# Mutations in a minibinder against a PRC-barrel domain-containing protein

The target was a PRC-barrel domain-containing protein from Erythrobacteraceae, possibly a single domain of it.

Target sequence: MTDTHDRFDELEDLGHWQLVNHEQDIRGFPVMDQTGKSYGTIKDLLVDKTKEHVAAVRLDDGRMVAASNLEIRNREVIYHNDGAASRMDYARVRRPD

Starting binder sequence: QPPYGPMPKKLEGKFGRELRALYPAALRELARARRELRAAEARGSRSAANRRRVRELRERVRSLENELDDYIELYEEYVSN

Structure prediction before any mutation:
Amino acid sequence: MTDTHDRFDELEDLGHWQLVNHEQDIRGFPVMDQTGKSYGTIKDLLVDKTKEHVAAVRLDDGRMVAASNLEIRNREVIYHNDGAASRMDYARVRRPD
Amino acid sequence: QPPYGPMPKKLEGKFGRELRALYPAALRELARARRELRAAEARGSRSAANRRRVRELRERVRSLENELDDYIELYEEYVSN
Repeated sequence: MTDTHDRFDELEDLGHWQLVNHEQDIRGFPVMDQTGKSYGTIKDLLVDKTKEHVAAVRLDDGRMVAASNLEIRNREVIYHNDGAASRMDYARVRRPD
Repeated sequence: QPPYGPMPKKLEGKFGRELRALYPAALRELARARRELRAAEARGSRSAANRRRVRELRERVRSLENELDDYIELYEEYVSN
């Protein structure tokens, strides 16, 4: 059993976990807000192992952005600074037993 | 402008260590950006260059506030049942 003190962990460090829907693998996608301001690219996904979903993304500058503020559009990710979007909160992950 | 307080309770593990680094760094950058914004606003609105500077600083302040809000949200999610 994984240590419960590490409830969040990065998907690339979790050898057994995978996205249920591979189309939601947004690593490498650019992040922008609605005005077109760039926030860099997504380096990794932070997994909430208890809820079995993506809780946040790691940007290439090391920043974390909550998945509830992100929306996936085509080949880019939109950061909603008003808290209205919640598209990433349904990116489910699983650990095969 | 909402006040940002000290880091919430210590968290163990990798997430806690990263948050303890990211949150104070963003807070220091916010304080710096707010001071620069106040100085630019005090210079007035007659200069187009200064109006652009004020706009840029307001955007930076908003970006840092959003970053801090994300860290608080993730902390609260992490500690929730």

All structures and binding outcomes described here were computed predictions, not measurements.

## Mutant 1: L22W

Binder L22, in helix 1, rested against target M64. As a result of L22W, predicted affinity fell sharply. The mutant could not be placed on the target with confidence, so there were no new contacts to interpret. Tryptophan may have been too bulky for the space beside M64. The starting design remained the parent.

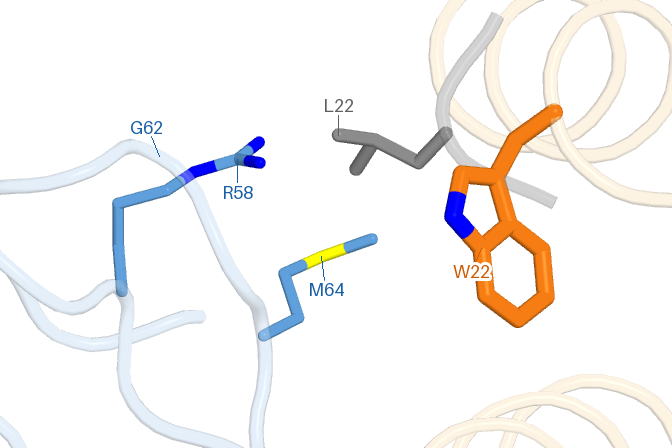
L22W beside target R58, G62 and M64, with the old side chain in gray, the new one in orange and target residues in blue. Dashes in these pictures mark polar contacts in a single prediction; the text counts only contacts that most of the models share.

## Mutant 2: E73L

Binder E73, in helix 2, hydrogen-bonded to target S68 and N69. Mutant E73L behaved as an improved binder in the model and became the parent. Leucine gave up both bonds and settled against target A66, while binder L22 lost its packing with target M64. Covering the alanine with a nonpolar side chain was probably worth more than hydrogen bonds that water could also supply.

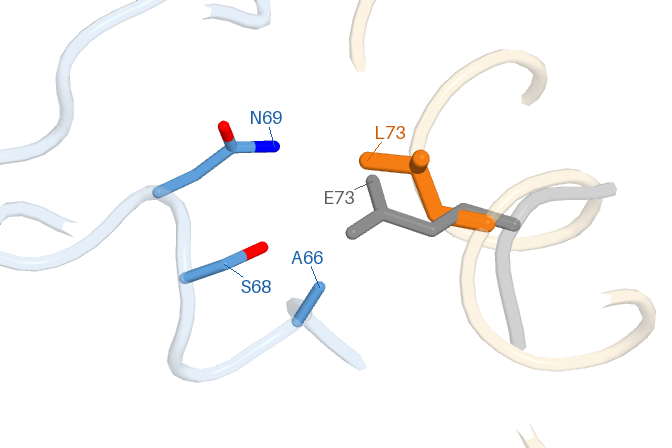
E73L with target A66, S68 and N69.

## Mutant 3: P3T/A33V

Neither binder P3, in a loop, nor A33, in helix 1, had a consistent target contact. With P3T/A33V applied, binding was predicted to strengthen, and both mutations were carried forward. The new residues also stayed off the target, so contacts did not explain the gain, and neither mutation could be credited alone.

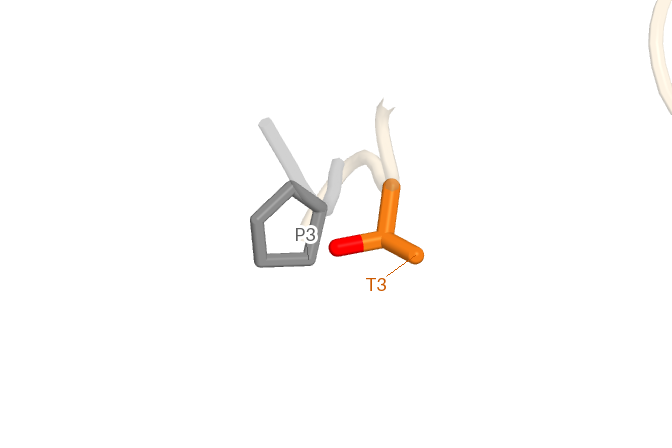
P3T, with no target residue near enough to draw.

## Mutant 4: S45G

Binder S45 lay in a loop and made no lasting contact with the target. The S45G mutant was expected to bind about as well as the parent, and it was not kept. Glycine made no contact either, consistent with a position that mattered little to the interface.

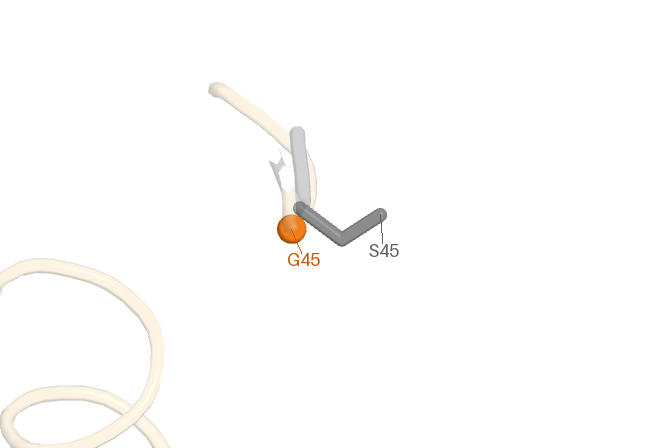
S45G, with no target residue in range.

## Mutant 5: D70S

Binder D70, in helix 2, lay against target V65 and hydrogen-bonded to target N69, Y79 and the backbone of A66. For predicted binding, D70S was harmful, and the parent was retained. Serine kept the bonds to A66 and N69 but lost V65 and Y79. Elsewhere, binder Y78 loosened its hold on target R7, although binder L22, N66 and E67 gained contacts. Serine was probably too short to reach all of aspartate's partners.

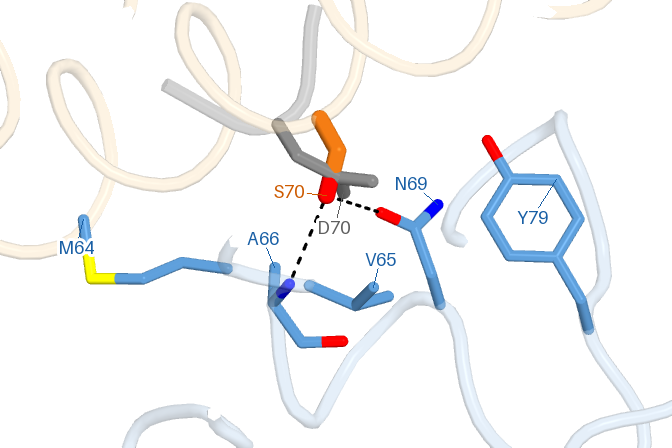
D70S with target M64, V65, A66, N69 and Y79.

## Mutant 6: F15W/E18Q/N81E

In helix 1, binder F15 touched target F8 and M64 and bonded through its backbone to target D6. Binder E18 formed a salt bridge with target R58, close to the like charge of target E10. The binder's terminal N81 hydrogen-bonded to target R7.

For the binder carrying F15W/E18Q/N81E, modelled association was strongly disfavored relative to the parent. W15 spread over target F8, D9, E10, L46, R58 and M64, Q18 hydrogen-bonded to R58, and E81 formed salt bridges with target R7 and K51. Crowding at position 15 or the lost charge at 18 may have outweighed these added contacts.

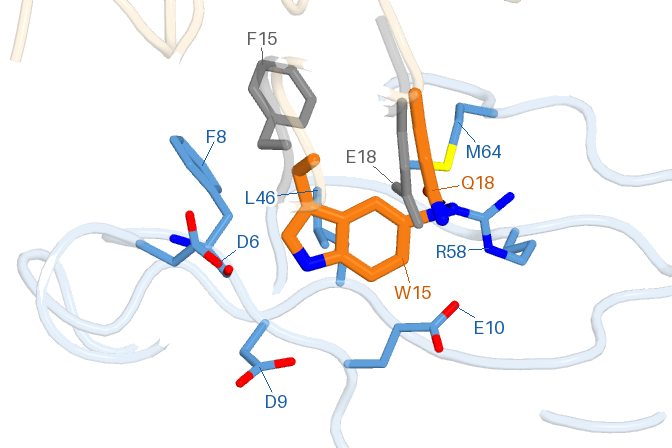
F15W and E18Q with target residues including F8, E10, L46, R58 and M64.

## Mutant 7: E18G/E67I

Binder E18 paired with target R58, and binder E67, in helix 2, leaned on target R63. As a result of E18G/E67I, computed affinity dropped steeply. No reliable complex emerged. Removing two acidic side chains beside target arginines probably cost electrostatic attraction, and glycine may also have destabilized helix 1.

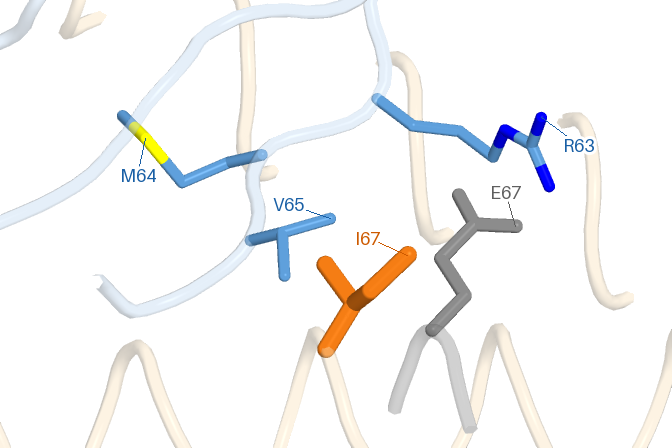
E67I with target R63, M64 and V65.

## Mutant 8: L11M

Binder L11, in the loop before helix 1, had no regular partner on the target. Mutant L11M behaved as a compromised binder in the prediction and was dropped. Methionine found no partner either, so the interface contacts offered no explanation.

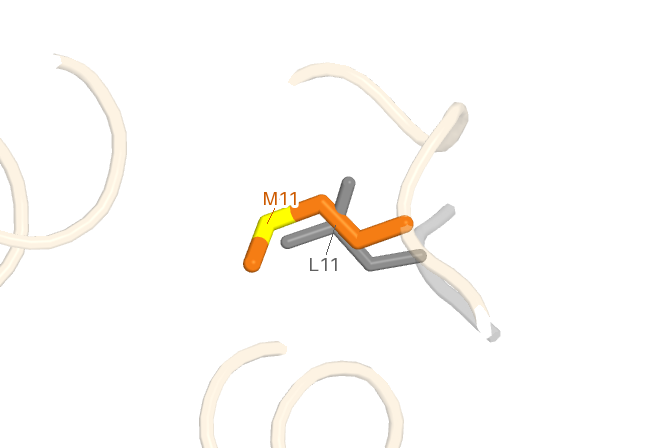
L11M, with no target residue close enough to show.

## Mutant 9: F15Y/D70N/Y78W

Binder F15 sat against target F8 and M64, and binder D70 engaged target V65, A66, N69 and Y79. Binder Y78, late in helix 2, lay on target R7 and F8 and hydrogen-bonded to R7. With F15Y/D70N/Y78W applied, binding was predicted to weaken greatly.

Y15 left M64 and hydrogen-bonded to target D9 and the E10 backbone, while binder K14 lost its salt bridges to those two acids. N70 lost the bond to Y79, W78 no longer packed against R7, and binder Y71 came away from M64. Any of these changes could have contributed.

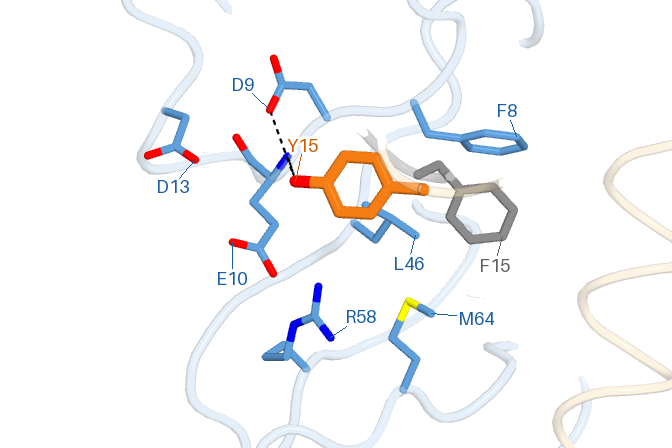
F15Y with target residues including F8, D9, E10, L46 and M64.

## Mutant 10: F15M

Here binder F15, with its ring against target F8 and M64 and its backbone bonded to target D6, was changed alone. The F15M mutant was expected to bind less tightly than the parent. Methionine touched target F8 and L46 but lost M64 and the D6 bond. Binder K14 stayed against the target but lost its salt bridges to D9, E10 and D13. The cost may have come from these disturbed polar contacts as much as from altered packing.

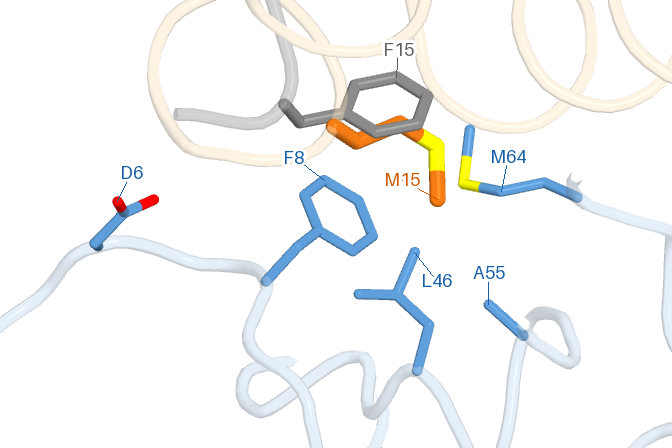
F15M with target D6, F8, L46, A55 and M64.

## Mutant 11: N66T/D70N/E77D

Along helix 2, binder N66 touched target Y39, Y79 and N81, binder D70 bonded to target A66, N69 and Y79, and binder E77 sat near the like-charged target D48. For modelled binding, N66T/D70N/E77D was very harmful. T66 lost Y39 and N70 lost the Y79 bond, although D77 gained a salt bridge to target K51. The Y79 bond had also disappeared with D70S, making its loss a plausible contributor.

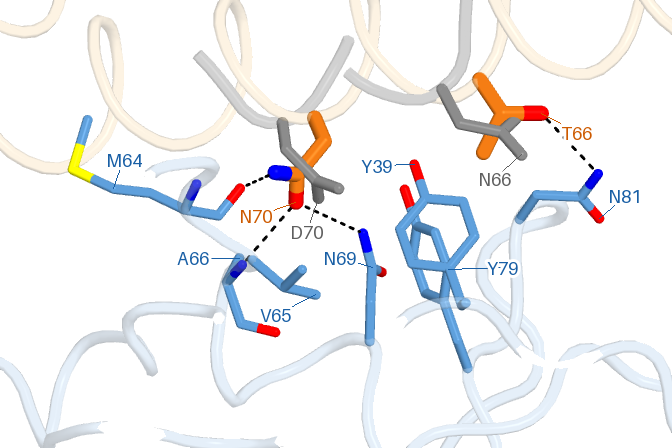
D70N and N66T with target residues including Y39, V65, N69, Y79 and N81.

## Mutant 12: L22N/Y71S/L73K

In the parent, L22 only grazed target R58, G62 and M64. In helix 2, binder Y71 rested on target M64 and binder L73 on target A66. For the binder carrying L22N/Y71S/L73K, predicted association was disfavored relative to the parent.

N22 and S71 made no stable contacts, whereas K73 kept A66 and hydrogen-bonded to target N69. Binder K14 lost its salt bridges to target D9 and E10. Reduced nonpolar cover over M64 was one likely cause.

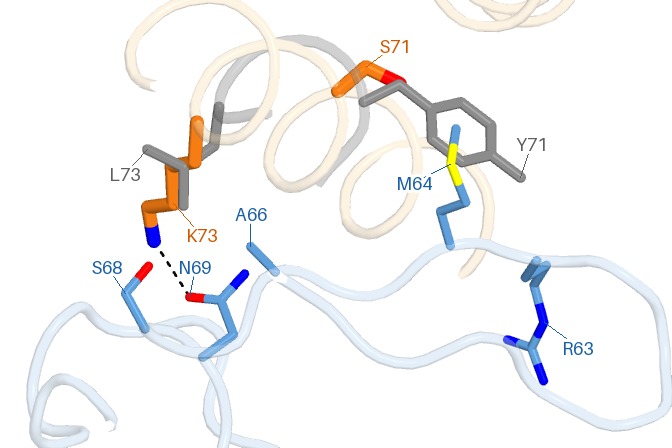
L73K and Y71S with target R63, M64, A66, S68 and N69.

## Mutant 13: E59H/E67K/L73K

Binder E59, in helix 2, formed a salt bridge with target K37, while binder E67 and L73 touched target R63 and A66, respectively. As a result of E59H/E67K/L73K, predicted affinity decreased greatly. The model gave no dependable placement. Removing two acids and adding two lysines may have set the helix against the target's nearby positive charges.

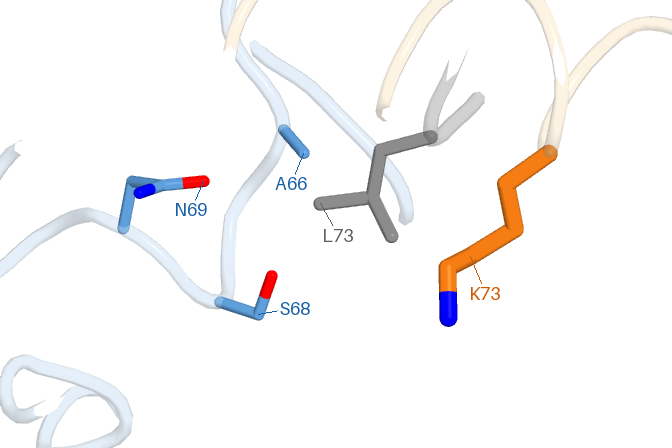
L73K with target A66, S68 and N69.

## Mutant 14: F15H/Y71D

Binder F15 and Y71 met target M64 from different helices, and F15 also touched target F8. Mutant F15H/Y71D behaved as a severely compromised binder in the model. Its position on the target was uncertain. More polar side chains probably suited this nonpolar patch poorly, particularly aspartate, whose charge is costly to bury.

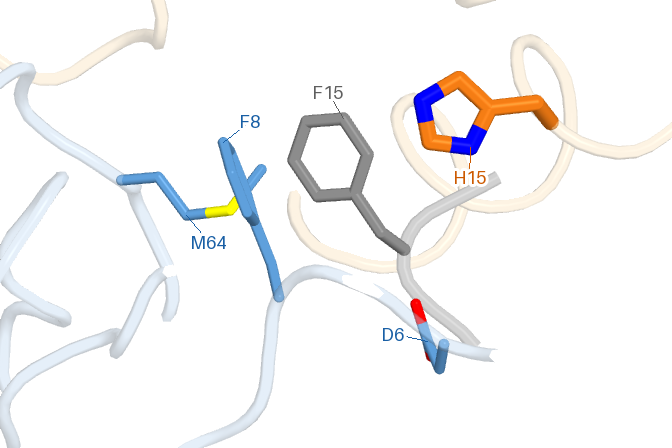
F15H laid onto the parent's pose, with target D6, F8 and M64.

## Mutant 15: G13K

Binder G13, in the loop leading into helix 1, only brushed target D3 and D6. With G13K applied, binding was predicted to weaken markedly. Lysine lay against target H5 without pairing with either acid. Binder K14 lost its salt bridge to target E10, and binder Y78 lost packing and a backbone bond with target R7. Glycine may have allowed a loop shape that lysine could not readily adopt.

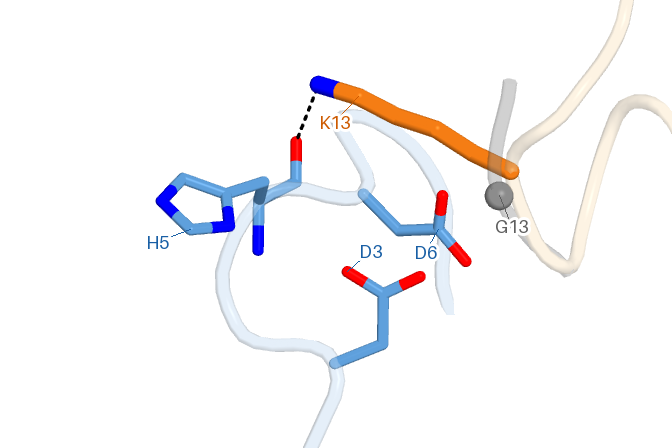
G13K with target D3, H5 and D6.

## Mutant 16: E18N/D70E/Y71T

Binder E18 paired with target R58, binder D70 bonded to target A66, N69 and Y79, and binder Y71 covered target M64. The E18N/D70E/Y71T mutant was expected to bind far less tightly than the parent. No trustworthy bound structure was obtained. A lost charge, a longer acid and a missing ring could each have mattered, but their effects could not be separated.

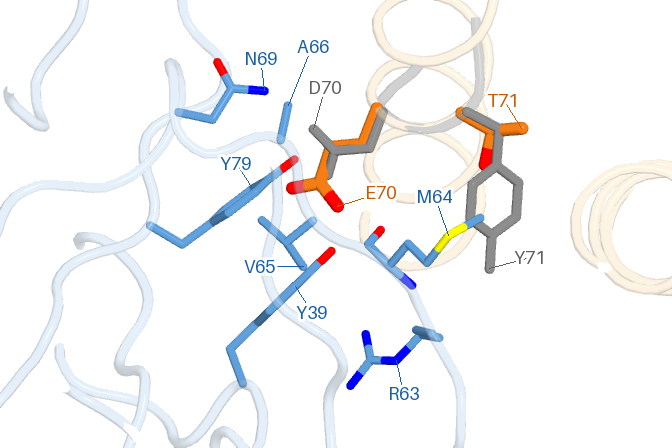
D70E and Y71T laid onto the parent's pose, with target residues including M64, V65, A66, N69 and Y79.

## Mutant 17: F15I/P24E/E76Q

Binder F15 contacted target D6, F8 and M64, whereas binder P24, in helix 1, and E76, in helix 2, had no persistent target contacts. For predicted binding, F15I/P24E/E76Q was beneficial, and this mutant became the parent.

I15 kept the backbone bond to D6 and nestled against target D6, F8 and L46, while binder L22 regained M64. Binder K14 lost its salt bridges to target D9 and D13 but kept the one to E10. Isoleucine may thus have reached L46 with less disruption than methionine had caused. E24 and Q76 stayed off the target, but replacing a helical proline could have helped the fold, so the gain could not be assigned to one mutation.

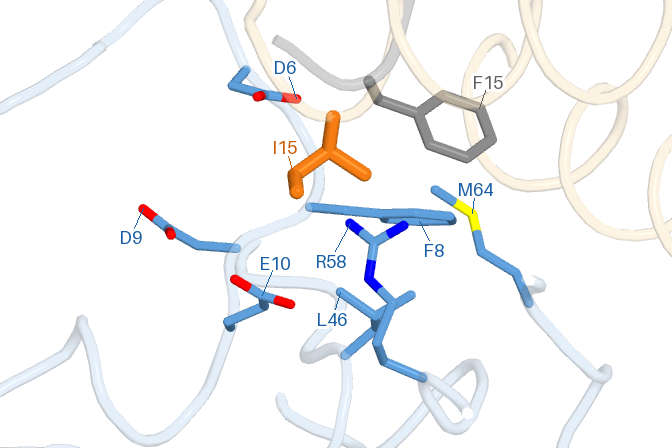
F15I with target residues including D6, F8, E10, L46 and M64.

## Mutant 18: Y71I

Binder Y71 still lay against target M64. For the binder carrying Y71I, computed association was heavily disfavored relative to the parent, which was retained. The mutant had no well-defined position on the target. Nonpolar character alone was apparently insufficient here, perhaps because isoleucine lacked the reach and flat face of the tyrosine ring.

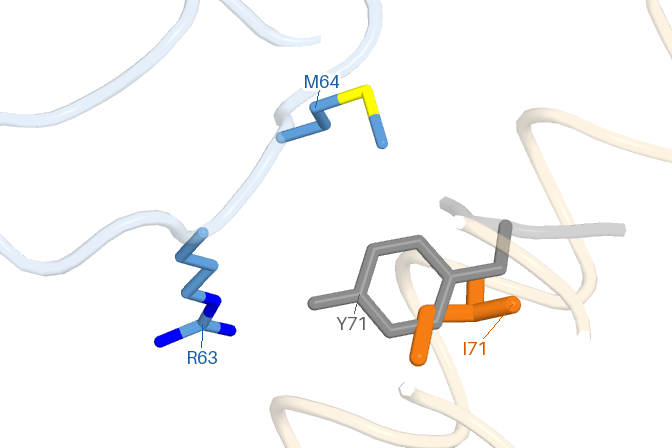
Y71I with target R63 and M64.

## The design carrying P3T/F15I/P24E/A33V/E73L/E76Q

The best design was mutant 17, which also carried the mutations of mutants 2 and 3. It was predicted to bind far better than the starting design, and its interface was modelled with confidence.

Final binder sequence: QPTYGPMPKKLEGKIGRELRALYEAALRELARVRRELRAAEARGSRSAANRRRVRELRERVRSLENELDDYILLYQEYVSN

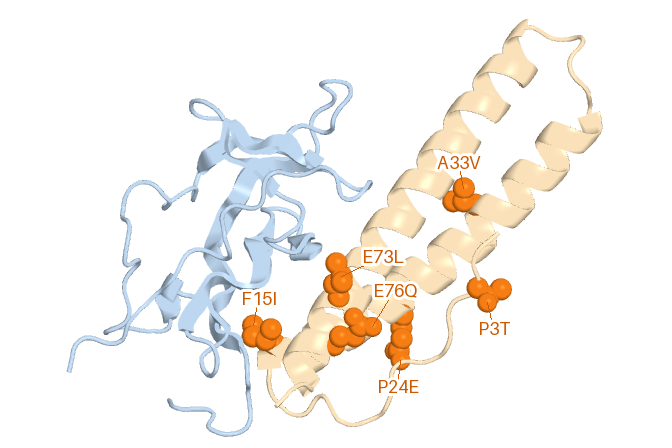
The whole final complex, with the target in pale blue, the binder in pale orange and side chains that differ from the start as orange spheres.

## What the predictions favored against this target

The predictions favored nonpolar cover over target F8, L46, M64 and A66, supplied by binder I15, L19, L22, Y71, L73, L74 and Y78. Single mutations supported leucine over glutamate at 73, tyrosine over isoleucine at 71, and leucine over tryptophan at 22. At 15, phenylalanine did better than methionine, and isoleucine succeeded as part of a combination. Binder L19 and L74 were never varied.

Around this patch, the favored polar contacts included binder D70 bonding to target N69, Y79 and the A66 backbone, a role that serine only partly filled. The best design also kept binder K14 paired with target E10, and acidic E18 and E67 beside target R58 and R63. Support for these three was indirect, since none was mutated alone.

The predictions argued against replacing binder G13 with lysine or L11 with methionine, even though neither contributed much direct contact. They also disfavored combinations that put larger or more polar rings at 15, placed small polar residues at 71, or removed the acids facing the target's arginines.